The target is the bacterial ribosome association toxin RatA: MPFVKETVYINAPPEKVYDVIADVENFWRFSNLIKSITASGAATYHWIVNVYGIELEWEAKVVENIKPTRFAWESISGVENSGAYILESTKDGTNVIFSMEYHLPNLILEKLAQVVTGGFMEKVASEILANVKKELEVS

The starting antibody Fv, with heavy (HC) and light (LC) chains each numbered sequentially: VH: EVQLQESGPSLVKPSQTLSLTCSVTGDSITSATWNWIRKFPGNKLEYMGYIYSKDHAYYNPSLESRISITRDTSKNQYYLQLNSVTTEDTATYFCARVKQKPSFDYWGQGTTLTVSS VL: QAVVTQESALTTSPGETVTLTCRSSTGAIGDDNNANWVQEKPDHLFTGLIGGTSNRIPGVPARFSGSLIGDKAALTITGAQTEDEAIYFCALFYNLDWVFGGGTKLTVL

Predicted starting complex, target first:
């Protein structure tokens, strides 16, 4: 199963970092690819993402919500994915570890290969983490 | 039903700090991004930045060292400060809400600020 | 830094269909640029029309639609009305940030 892991250090307390990450419906601002995230049930969110005209859609349920250290989800329909944010406190800030497993049907993989290059998921995850850092470190 | 209203001085001298207020009714300023945009003479718009929470904001890199956007949730207001102004900061300043898909859905009426001796 | 370009002016007549376009200096505009269209009427009256490329903001008349045409974002007014005379701005989203176009003055004669 394809897997992505990215890390970032954020000079902010883990409680503040967690609040940004766990505010799922407002997470759209960290990536151009996210069209919408809408609450659809108890701890359940409907995601729509568009990658250069290819629409990806899924429902995700939050399965761990342990403030301020661990936020994890599993897809329950649509594009199969699961993952977690793990926050590790330091003296001056927070280490953020993002990991995700995902499975795309071969037809979607073929379409994506026509518009994206290798390392795309790592670049997207790294960019999201950099944008979260940028917002939290504004002085 | 959501309404935004800018207020502040209409005239500021060069090198001073401009300070503007956006008052919001019909929504809580804790539920979206709350933005500042300015319109220069000649119809040029510049995106300035947003406040998301008390400690979480984003600023246009072109303004990075001069701008501060803050909020007071008890008054349901958010604020713009722009330091060391010059005549090039003369513009009409707007507050606006952005929600997902992402959309500028509500705008204030704007307040015109002149920087002049 | 991206430069966003629009027609400076267009003229149409009541009942006609008119299309305004928005182009980016960085390349083709896609769904990921989340183009917005906003209308400015006299006395600085700004109204959001379209967000996320094609999503009509609630309360906006159905004659306004957003799309991608070739490498450009487009706002189409199907059956223009005299009250549609205004300046129309597009804005493109670049992760946290926005870049506005120079605006198109639409005249309805």
């Amino acid at each position: 199963m394809p897997f992505v892991k990215e890390t970032v250090y954020i000079n902010a307390p883990p409680e503040k970092v967690y609040d940004v990450i766990a505010d799922v419906e407002n997470f759209w601002r960290f990536s151009n690819l996210i069209k919408s995230i809408t609450a659809s049930g108890a701890a359940t969110y409907h995601w729509i993402v568009n990658v250069y005209g290819i629409e990806l859609e899924w429902e995700a349920k939050v399965v761990e919500n342990i403030k301020p250290t661990r936020f994890a989800w599993e897809s329950i329909s649509g594009v199969e994915n699961s993952g977690a944010y793990i926050l590790e406190s330091t003296k001056d800030g927070t280490n953020v570890i993002f990991s995700m497993e995902y499975h795309l049907p071969n037809l979607i993989l073929e379409k994506l290969a026509q518009v994206v290059t290798g390392g795309f998921m790592e670049k997207v995850a790294s960019e999201i983490l950099a944008n979260v850092k940028k917002e939290l470190e504004v002085s | 039903e959501v309404q935004l209203q800018e207020s502040g001085p209409s005239l500021v001298k060069p090198s001073q700090t401009l300070s503007l207020t956006c008052s919001v009714t019909g929504d809580s300023i804790t539920s979206a991004t709350w933005n500042w945009i300015r319109k220069f003479p000649g119809n040029k718009l510049e995106y300035m930045g947003y406040i998301y929470s008390k400690d979480h904001a984003y600023y246009n890199p072109s303004l990075e060292s001069r701008i501060s956007i803050t909020r007071d949730t008890s008054k349901n207001q958010y604020y713009l400060q722009l330091n060391s102004v010059t005549t090039e900061d003369t513009a009409t300043y707007f507050c606006a809400r952005v929600k997902q898909k992402p959309s500028f859905d509500y705008w204030g009426q704007g307040t015109t600020l002149t920087v002049s001796s | 830094q991206a430069v966003v370009t629009q027609e400076s002016a267009l003229t149409t007549s009541p009942g006609e269909t008119v299309t305004l376009t928005c182009r980016s200096s960085t390349g083709a505009i896609g769904d990921d640029n989340n183009a917005n269209w906003v209308q400015e009427k006299p006395d600085h009256l700004f109204t959001g029309l379209i967000g996320g490329t094609s999503n009509r903001i609630p309360g906006v008349p159905a004659r306004f639609s957003g799309s991608l045409i070739g490498d450009k974002a487009a706002l189409t007014i199907t059956g223009a009305q005299t009250e549609d005379e205004a300046i129309y701005f597009c804005a493109l989203f670049y992760n946290l940030d926005w870049v506005f176009g120079g605006g198109t003055k639409l005249t309805v004669l």

All structures and outcomes here are computed predictions, with no experimental test behind them.

Problem: LC Leu96 lies against target Arg29, Phe30 and Asn131, and shares a backbone hydrogen bond with Arg29. Indicate whether changing LC leucine 96 to isoleucine raises, lowers or preserves binding.

Solution: It sharply lowers predicted binding, and no reliable complex emerges. Branching closer to the backbone may fit this site poorly. The starting design remains the parent sequence.

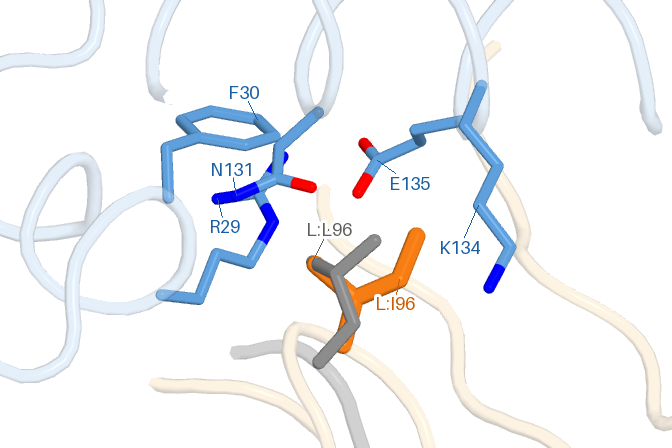
LC leucine 96 to isoleucine near target Arg29, Phe30 and Asn131, with the old side chain gray, the new one orange and target residues blue. These views use one predicted model apiece and draw its polar contacts as dashes; the text follows the consensus of the predictions, so the two can differ.

Problem: HC Tyr58 touches target Lys134. HC Gln100 touches target Trp28, Ser36 and Ile37, hydrogen bonding to the Ile37 backbone. How should a variant combining HC tyrosine 58 to methionine and HC glutamine 100 to arginine rank against the parent sequence?

Solution: Far below it in predicted binding. The binder has no dependable placement, and this trial cannot tell which replacement is responsible.

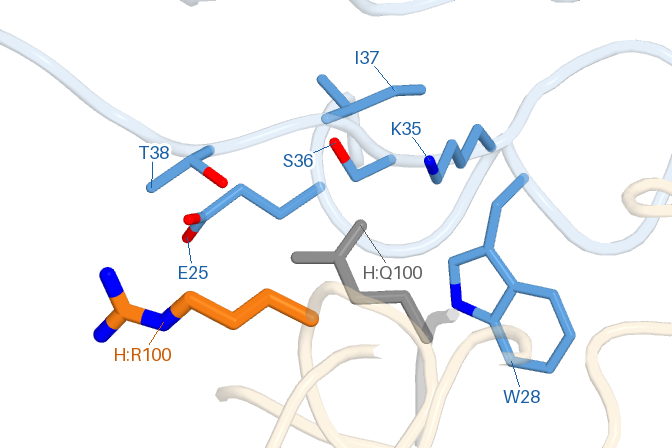
HC glutamine 100 to arginine, near target Trp28, Ser36 and Ile37.

Problem: LC Tyr94 only grazes target Asn32. Is binding lower or higher after changing LC tyrosine 94 to aspartate?

Solution: Predicted binding is much higher, and the replacement joins the parent sequence. LC Asp94 also just grazes Asn32, but neighboring LC Asn95 gains packing and a hydrogen bond with target Asn131. Some contacts disappear, including backbone hydrogen bonds from LC Asp31 and Asp32. Removing the bulky ring may let the loop settle better, though the contacts hardly explain so large a gain.

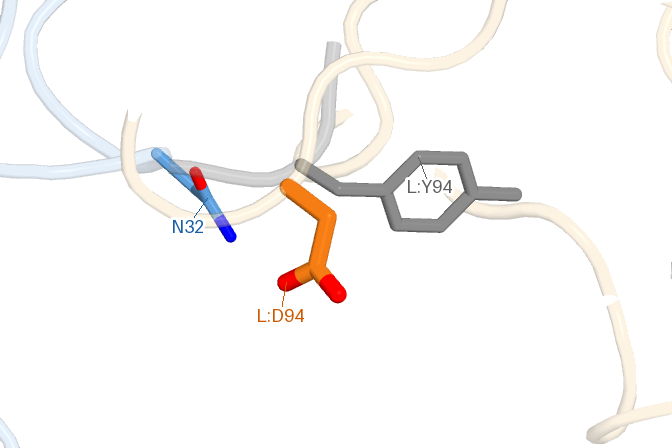
LC tyrosine 94 to aspartate, beside target Asn32.

Problem: HC Gln100 now rests on target Trp28 and Ser36 and bonds to the Ile37 backbone. Would changing HC glutamine 100 to asparagine hurt how the binder sticks?

Solution: Yes, it is predicted to hurt badly, leaving no trustworthy binding arrangement. Asparagine keeps the amide but is one carbon shorter, probably too short to reach the target backbone.

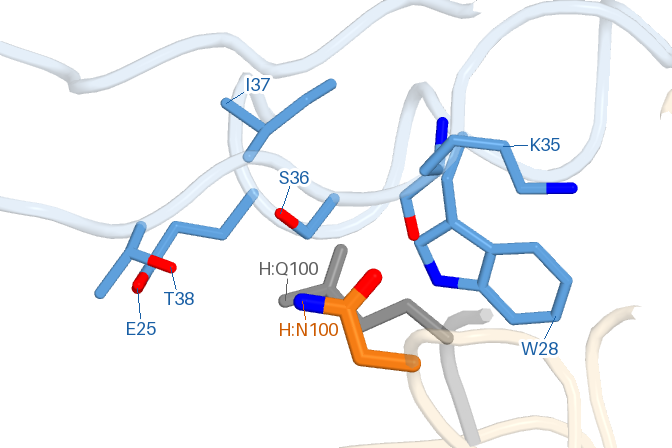
HC glutamine 100 to asparagine, overlaid on the parent's pose near target Trp28, Ser36 and Ile37.

Problem: HC His56 sits against target Val20, Glu135 and Leu136. Does changing HC histidine 56 to asparagine hurt binding?

Solution: Yes, modelled binding suffers greatly, and the complex becomes uncertain. A small amide may be unable to cover these helical residues as the ring does.

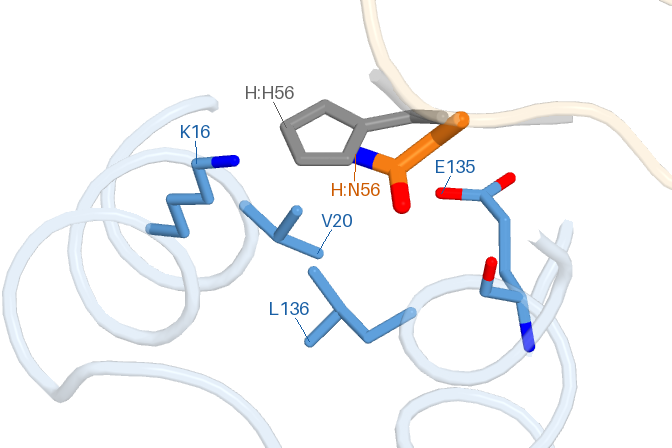
HC histidine 56 to asparagine, overlaid on the parent's pose near target Val20, Glu135 and Leu136.

Problem: LC Asp32 leans on target Tyr52. Is the interaction likely to be reinforced by changing LC aspartate 32 to threonine?

Solution: No, it is predicted to be severely undermined, with no reliable contacts to inspect. Threonine removes the charge and branches near the backbone, and either could matter.

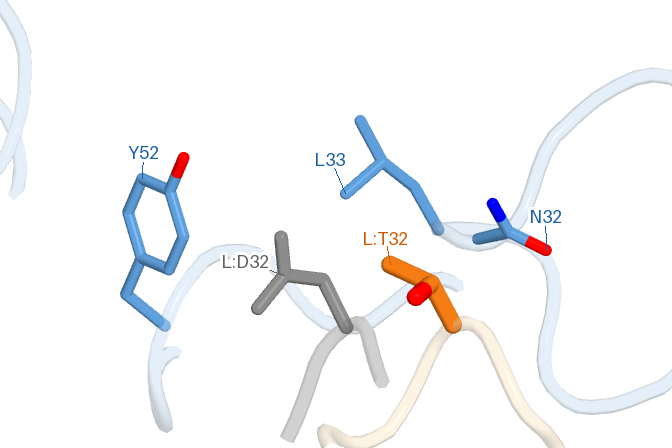
LC aspartate 32 to threonine, near target Asn32, Leu33 and Tyr52.

Problem: The parent sequence still has LC Asp32 against target Tyr52. Indicate whether changing LC aspartate 32 to asparagine raises, lowers or preserves binding.

Solution: It lowers predicted binding steeply, again without a settled complex. Asparagine is nearly the same shape, so both replacements point to a need for the carboxylate, which the contact with Tyr52 does not itself explain.

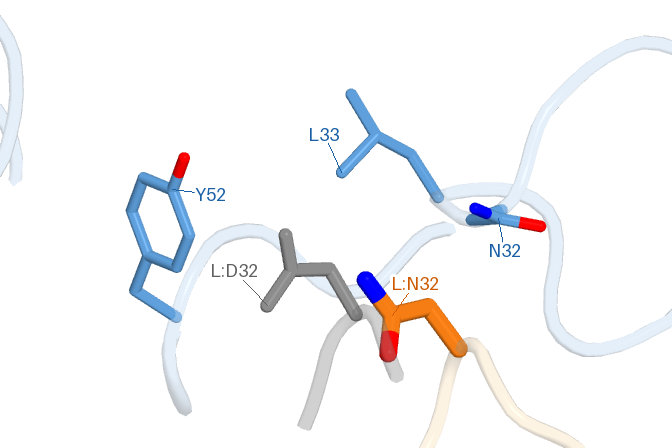
LC aspartate 32 to asparagine, near target Asn32, Leu33 and Tyr52.

Problem: HC Tyr50 touches target Glu135 and hydrogen bonds to it. How should the HC tyrosine 50 to phenylalanine variant rank against the parent sequence?

Solution: Far below it in computed binding. HC Phe50 lies against target Arg29 and loses Glu135. New contacts elsewhere, with target Thr38 and Trp28, do not compensate, suggesting that the hydroxyl's bond to the carboxylate is an important anchor.

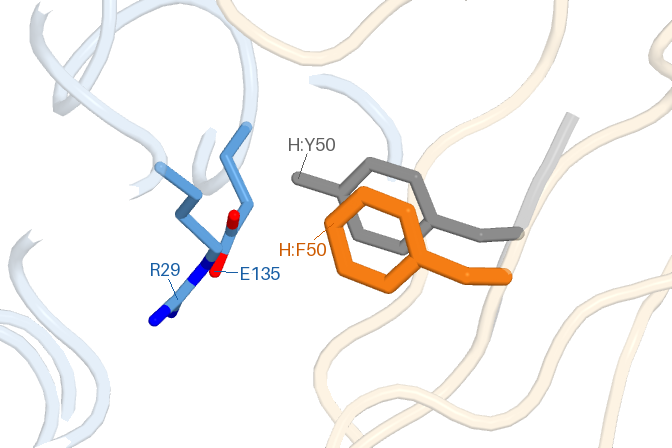
HC tyrosine 50 to phenylalanine, beside target Arg29 and Glu135.

Problem: HC Tyr58 rests against target Lys134. Is binding lower or higher after changing HC tyrosine 58 to phenylalanine?

Solution: Much lower in the prediction, which finds no convincing placement. The hydroxyl seems to matter, although it has no modelled hydrogen bond with the target to explain why.

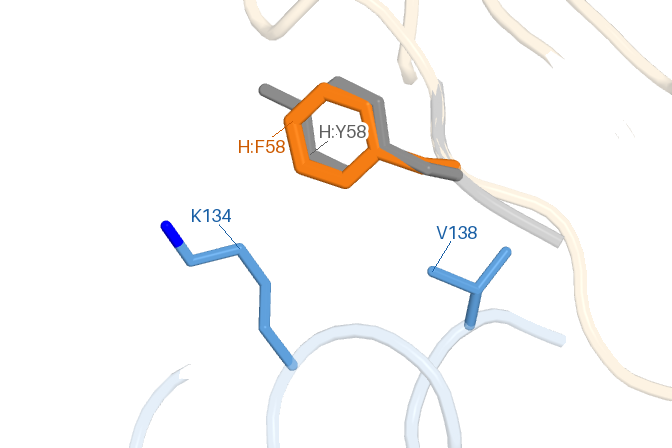
HC tyrosine 58 to phenylalanine, overlaid on the parent's pose near target Lys134 and Val138.

Problem: HC Lys101 shares a backbone hydrogen bond with target Lys35, and LC Phe93 touches target Arg29. Would changing HC lysine 101 to serine and LC phenylalanine 93 to tyrosine hurt how the binder sticks?

Solution: No, the pair is actually predicted to help, and both enter the parent sequence. HC Ser101 keeps the backbone bond, LC Tyr93 hydrogen bonds to the Arg29 backbone, and LC Asp31 regains its backbone bond to Lys35. The added hydroxyl may help, as may removing a positive charge near Lys35, but their effects cannot be separated.

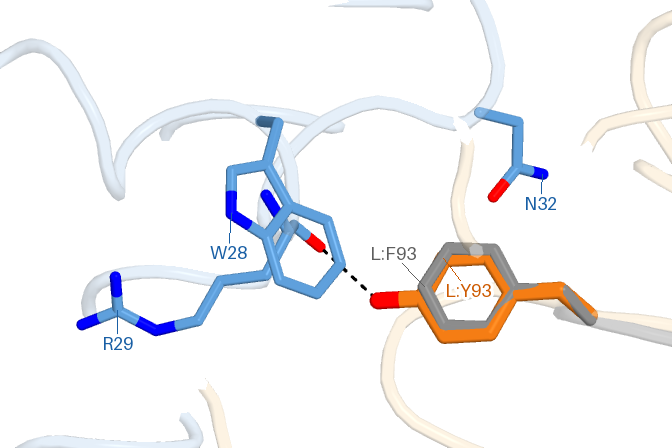
LC phenylalanine 93 to tyrosine, near target Trp28, Arg29 and Asn32.

Problem: LC Tyr93 bonds to the backbone of target Arg29, while LC Leu96 nestles among target Arg29, Phe30, Asn131 and Lys134. Does changing LC tyrosine 93 to serine and LC leucine 96 to phenylalanine hurt binding?

Solution: Yes, predicted binding falls drastically, and no clear complex forms. Serine may be too short or phenylalanine too bulky, or both.

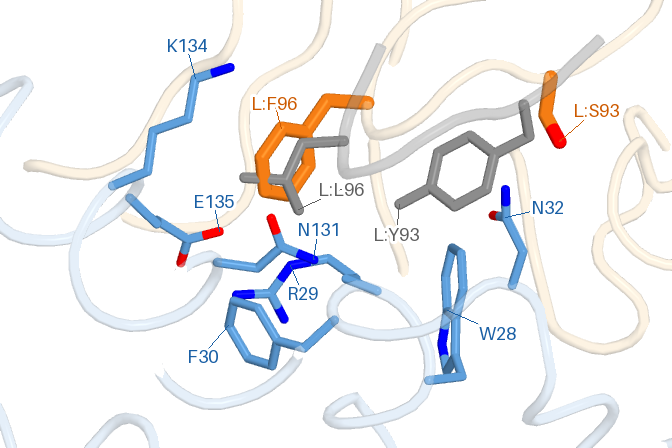
LC tyrosine 93 to serine and leucine 96 to phenylalanine, near target Arg29, Phe30 and Asn131.

Problem: In the current parent sequence, HC Gln100 touches target Trp28, Ser36 and Ile37 and bonds to the Ile37 backbone. Is the interaction likely to be reinforced by changing HC glutamine 100 to asparagine in this background?

Solution: No, it is predicted to be undermined, though less than before. HC Asn100 keeps Trp28 and Ser36 but loses Ile37, supporting the idea that reach matters. A salt bridge gained between HC Asp55 and target Lys16 does not make up the difference.

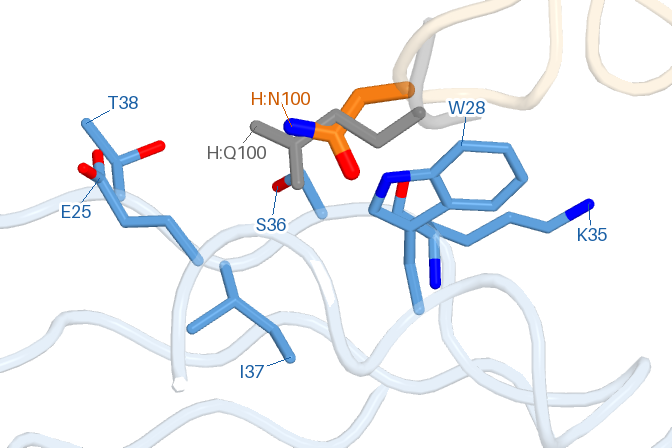
HC glutamine 100 to asparagine, near target Trp28, Ser36 and Ile37.

Problem: LC Tyr93 hydrogen bonds to the backbone of target Arg29. Indicate whether changing LC tyrosine 93 to leucine raises, lowers or preserves binding.

Solution: It greatly lowers predicted binding. LC Leu93 touches target Asn32 instead, and LC Leu96 loses target Arg29 and Phe30. The tyrosine probably helps position the loop as well as supplying a hydrogen bond.

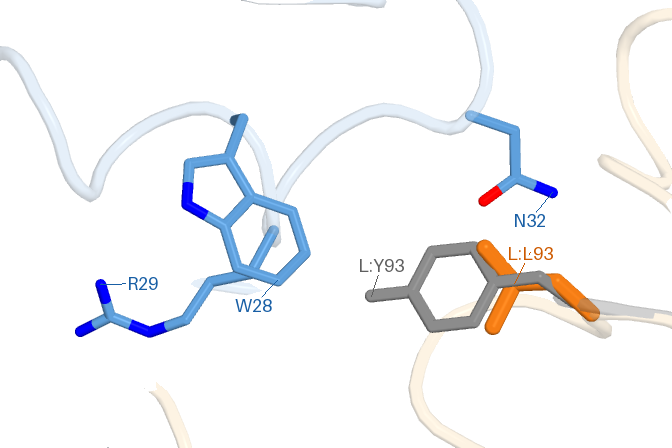
LC tyrosine 93 to leucine, near target Trp28, Arg29 and Asn32.

Problem: HC Tyr52 hydrogen bonds to target Asp23 and lies against target Asn26 and Arg29. How should the HC tyrosine 52 to serine variant rank against the parent sequence?

Solution: Above it in predicted binding, so the replacement is kept. HC Ser52 only brushes target Arg29 and Glu135, but HC Ser53 now hydrogen bonds to Asp23 and Asn26, and HC Lys54 meets Asp23. The smaller side chain apparently lets its neighbors approach the helix.

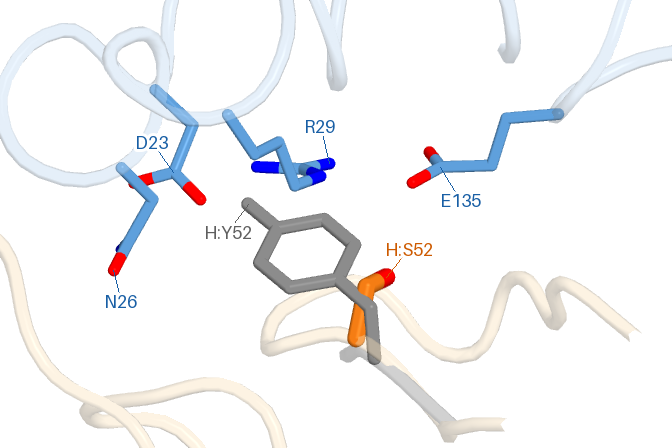
HC tyrosine 52 to serine, near target Asp23, Asn26 and Arg29.

Problem: HC His56 contacts target Lys16, Val20, Glu135 and Leu136, while HC Ala57 scarcely reaches target Glu135 and Val138. Is binding lower or higher after changing HC histidine 56 to tryptophan and HC alanine 57 to tyrosine?

Solution: Lower, by prediction. HC Trp56 adds target Asp19, and HC Tyr57 meets target Val138 and Ser139. Polar contacts form elsewhere, but hydrogen bonds from HC Ser53, HC Gln100 and LC Asp94 are lost. One or both larger rings may shift the binder, so added contact need not mean a better fit.

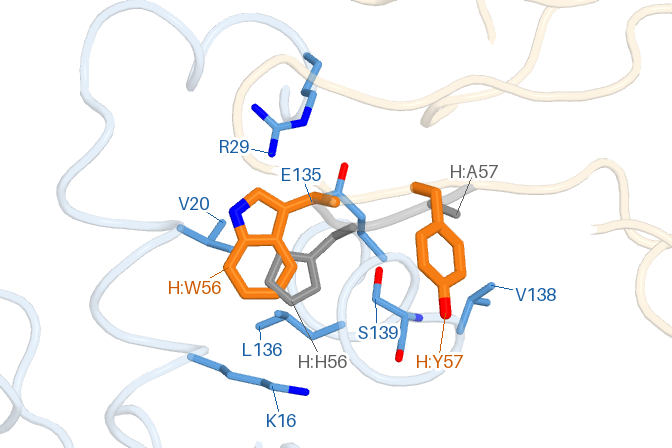
HC histidine 56 to tryptophan and alanine 57 to tyrosine, near target Val20, Glu135 and Val138.

Problem: LC Asn95 hydrogen bonds to target Asn131 and, through its backbone, target Asn32. LC Leu96 contacts target Arg29, Phe30, Asn131 and Lys134. Would changing LC asparagine 95 to glycine and LC leucine 96 to isoleucine hurt how the binder sticks?

Solution: Yes, it is predicted to hurt severely. LC Gly95 offers only a backbone bond to Asn131, and LC Ile96 misses Arg29 and Phe30. This fits isoleucine's earlier poor showing alone, though glycine may also loosen the loop.

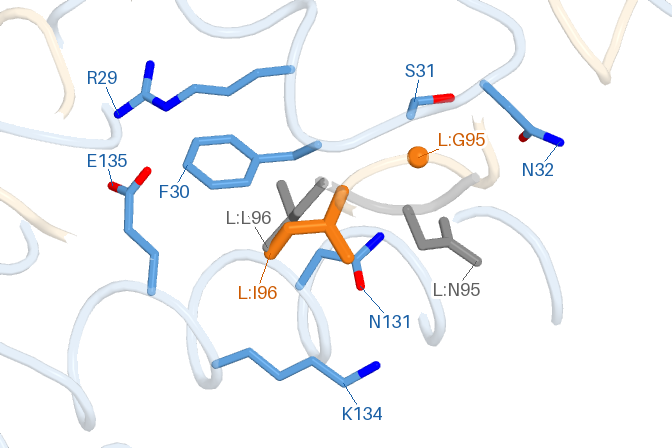
LC asparagine 95 to glycine and leucine 96 to isoleucine, near target Arg29, Phe30, Asn32 and Asn131.

Problem: HC Ser53 hydrogen bonds to target Asp23 and Asn26, and LC Leu96 still sits among target Arg29, Phe30, Asn131 and Lys134. Does changing HC serine 53 to leucine and LC leucine 96 to phenylalanine hurt binding?

Solution: Yes, expected binding drops heavily, with no credible complex. Leucine cannot make serine's side-chain hydrogen bonds, and phenylalanine may crowd its site, but neither replacement is tested alone.

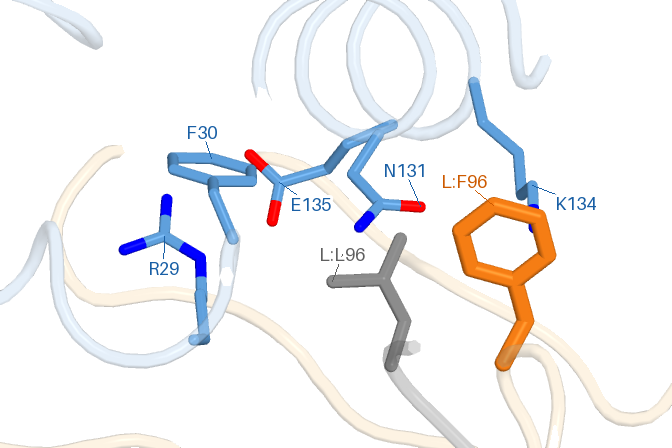
LC leucine 96 to phenylalanine, overlaid on the parent's pose near target Arg29, Phe30, Asn131 and Lys134.

The best design carries HC tyrosine 52 to serine, HC lysine 101 to serine, LC phenylalanine 93 to tyrosine and LC tyrosine 94 to aspartate. Its interface is modelled with confidence, and its predicted binding is far better than at the start.

Its sequence is: VH: EVQLQESGPSLVKPSQTLSLTCSVTGDSITSATWNWIRKFPGNKLEYMGYISSKDHAYYNPSLESRISITRDTSKNQYYLQLNSVTTEDTATYFCARVKQSPSFDYWGQGTTLTVSS VL: QAVVTQESALTTSPGETVTLTCRSSTGAIGDDNNANWVQEKPDHLFTGLIGGTSNRIPGVPARFSGSLIGDKAALTITGAQTEDEAIYFCALYDNLDWVFGGGTKLTVL

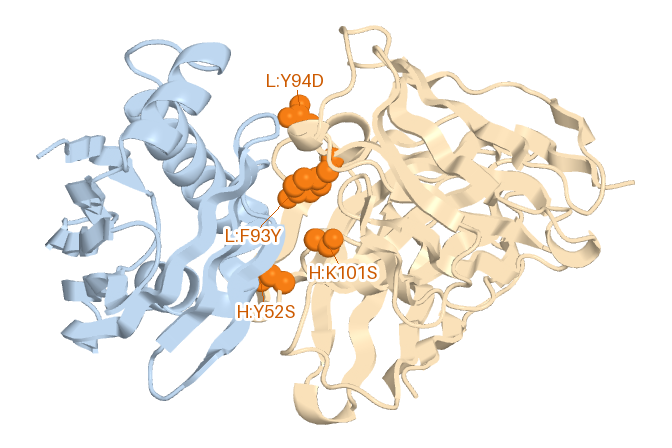
The whole final complex, with the target pale blue, the binder pale orange and side chains that differ from the start as orange spheres.

Against RatA, the predictions favor polar side chains with the reach to meet specific partners: tyrosine at HC 50 for target Glu135, glutamine at HC 100 for the target Ile37 backbone, and tyrosine at LC 93 for the target Arg29 backbone. That last tyrosine's gain comes paired with serine at HC 101. For packing, they favor leucine at LC 96 by target Arg29 and Phe30, histidine at HC 56 by target Val20 and Leu136, tyrosine at HC 58 by target Lys134, and aspartate at LC 32 by target Tyr52.

At HC 52 and LC 94 they prefer serine and aspartate, respectively, to tyrosine, apparently because HC Ser53 and LC Asn95 can then hydrogen bond to the target's helices. They disfavor enlarging HC 56 and 57 together, and they penalize even modest-looking replacements: removing the hydroxyl at HC 50 or 58, shortening HC 100, neutralizing LC 32 or moving the branch at LC 96.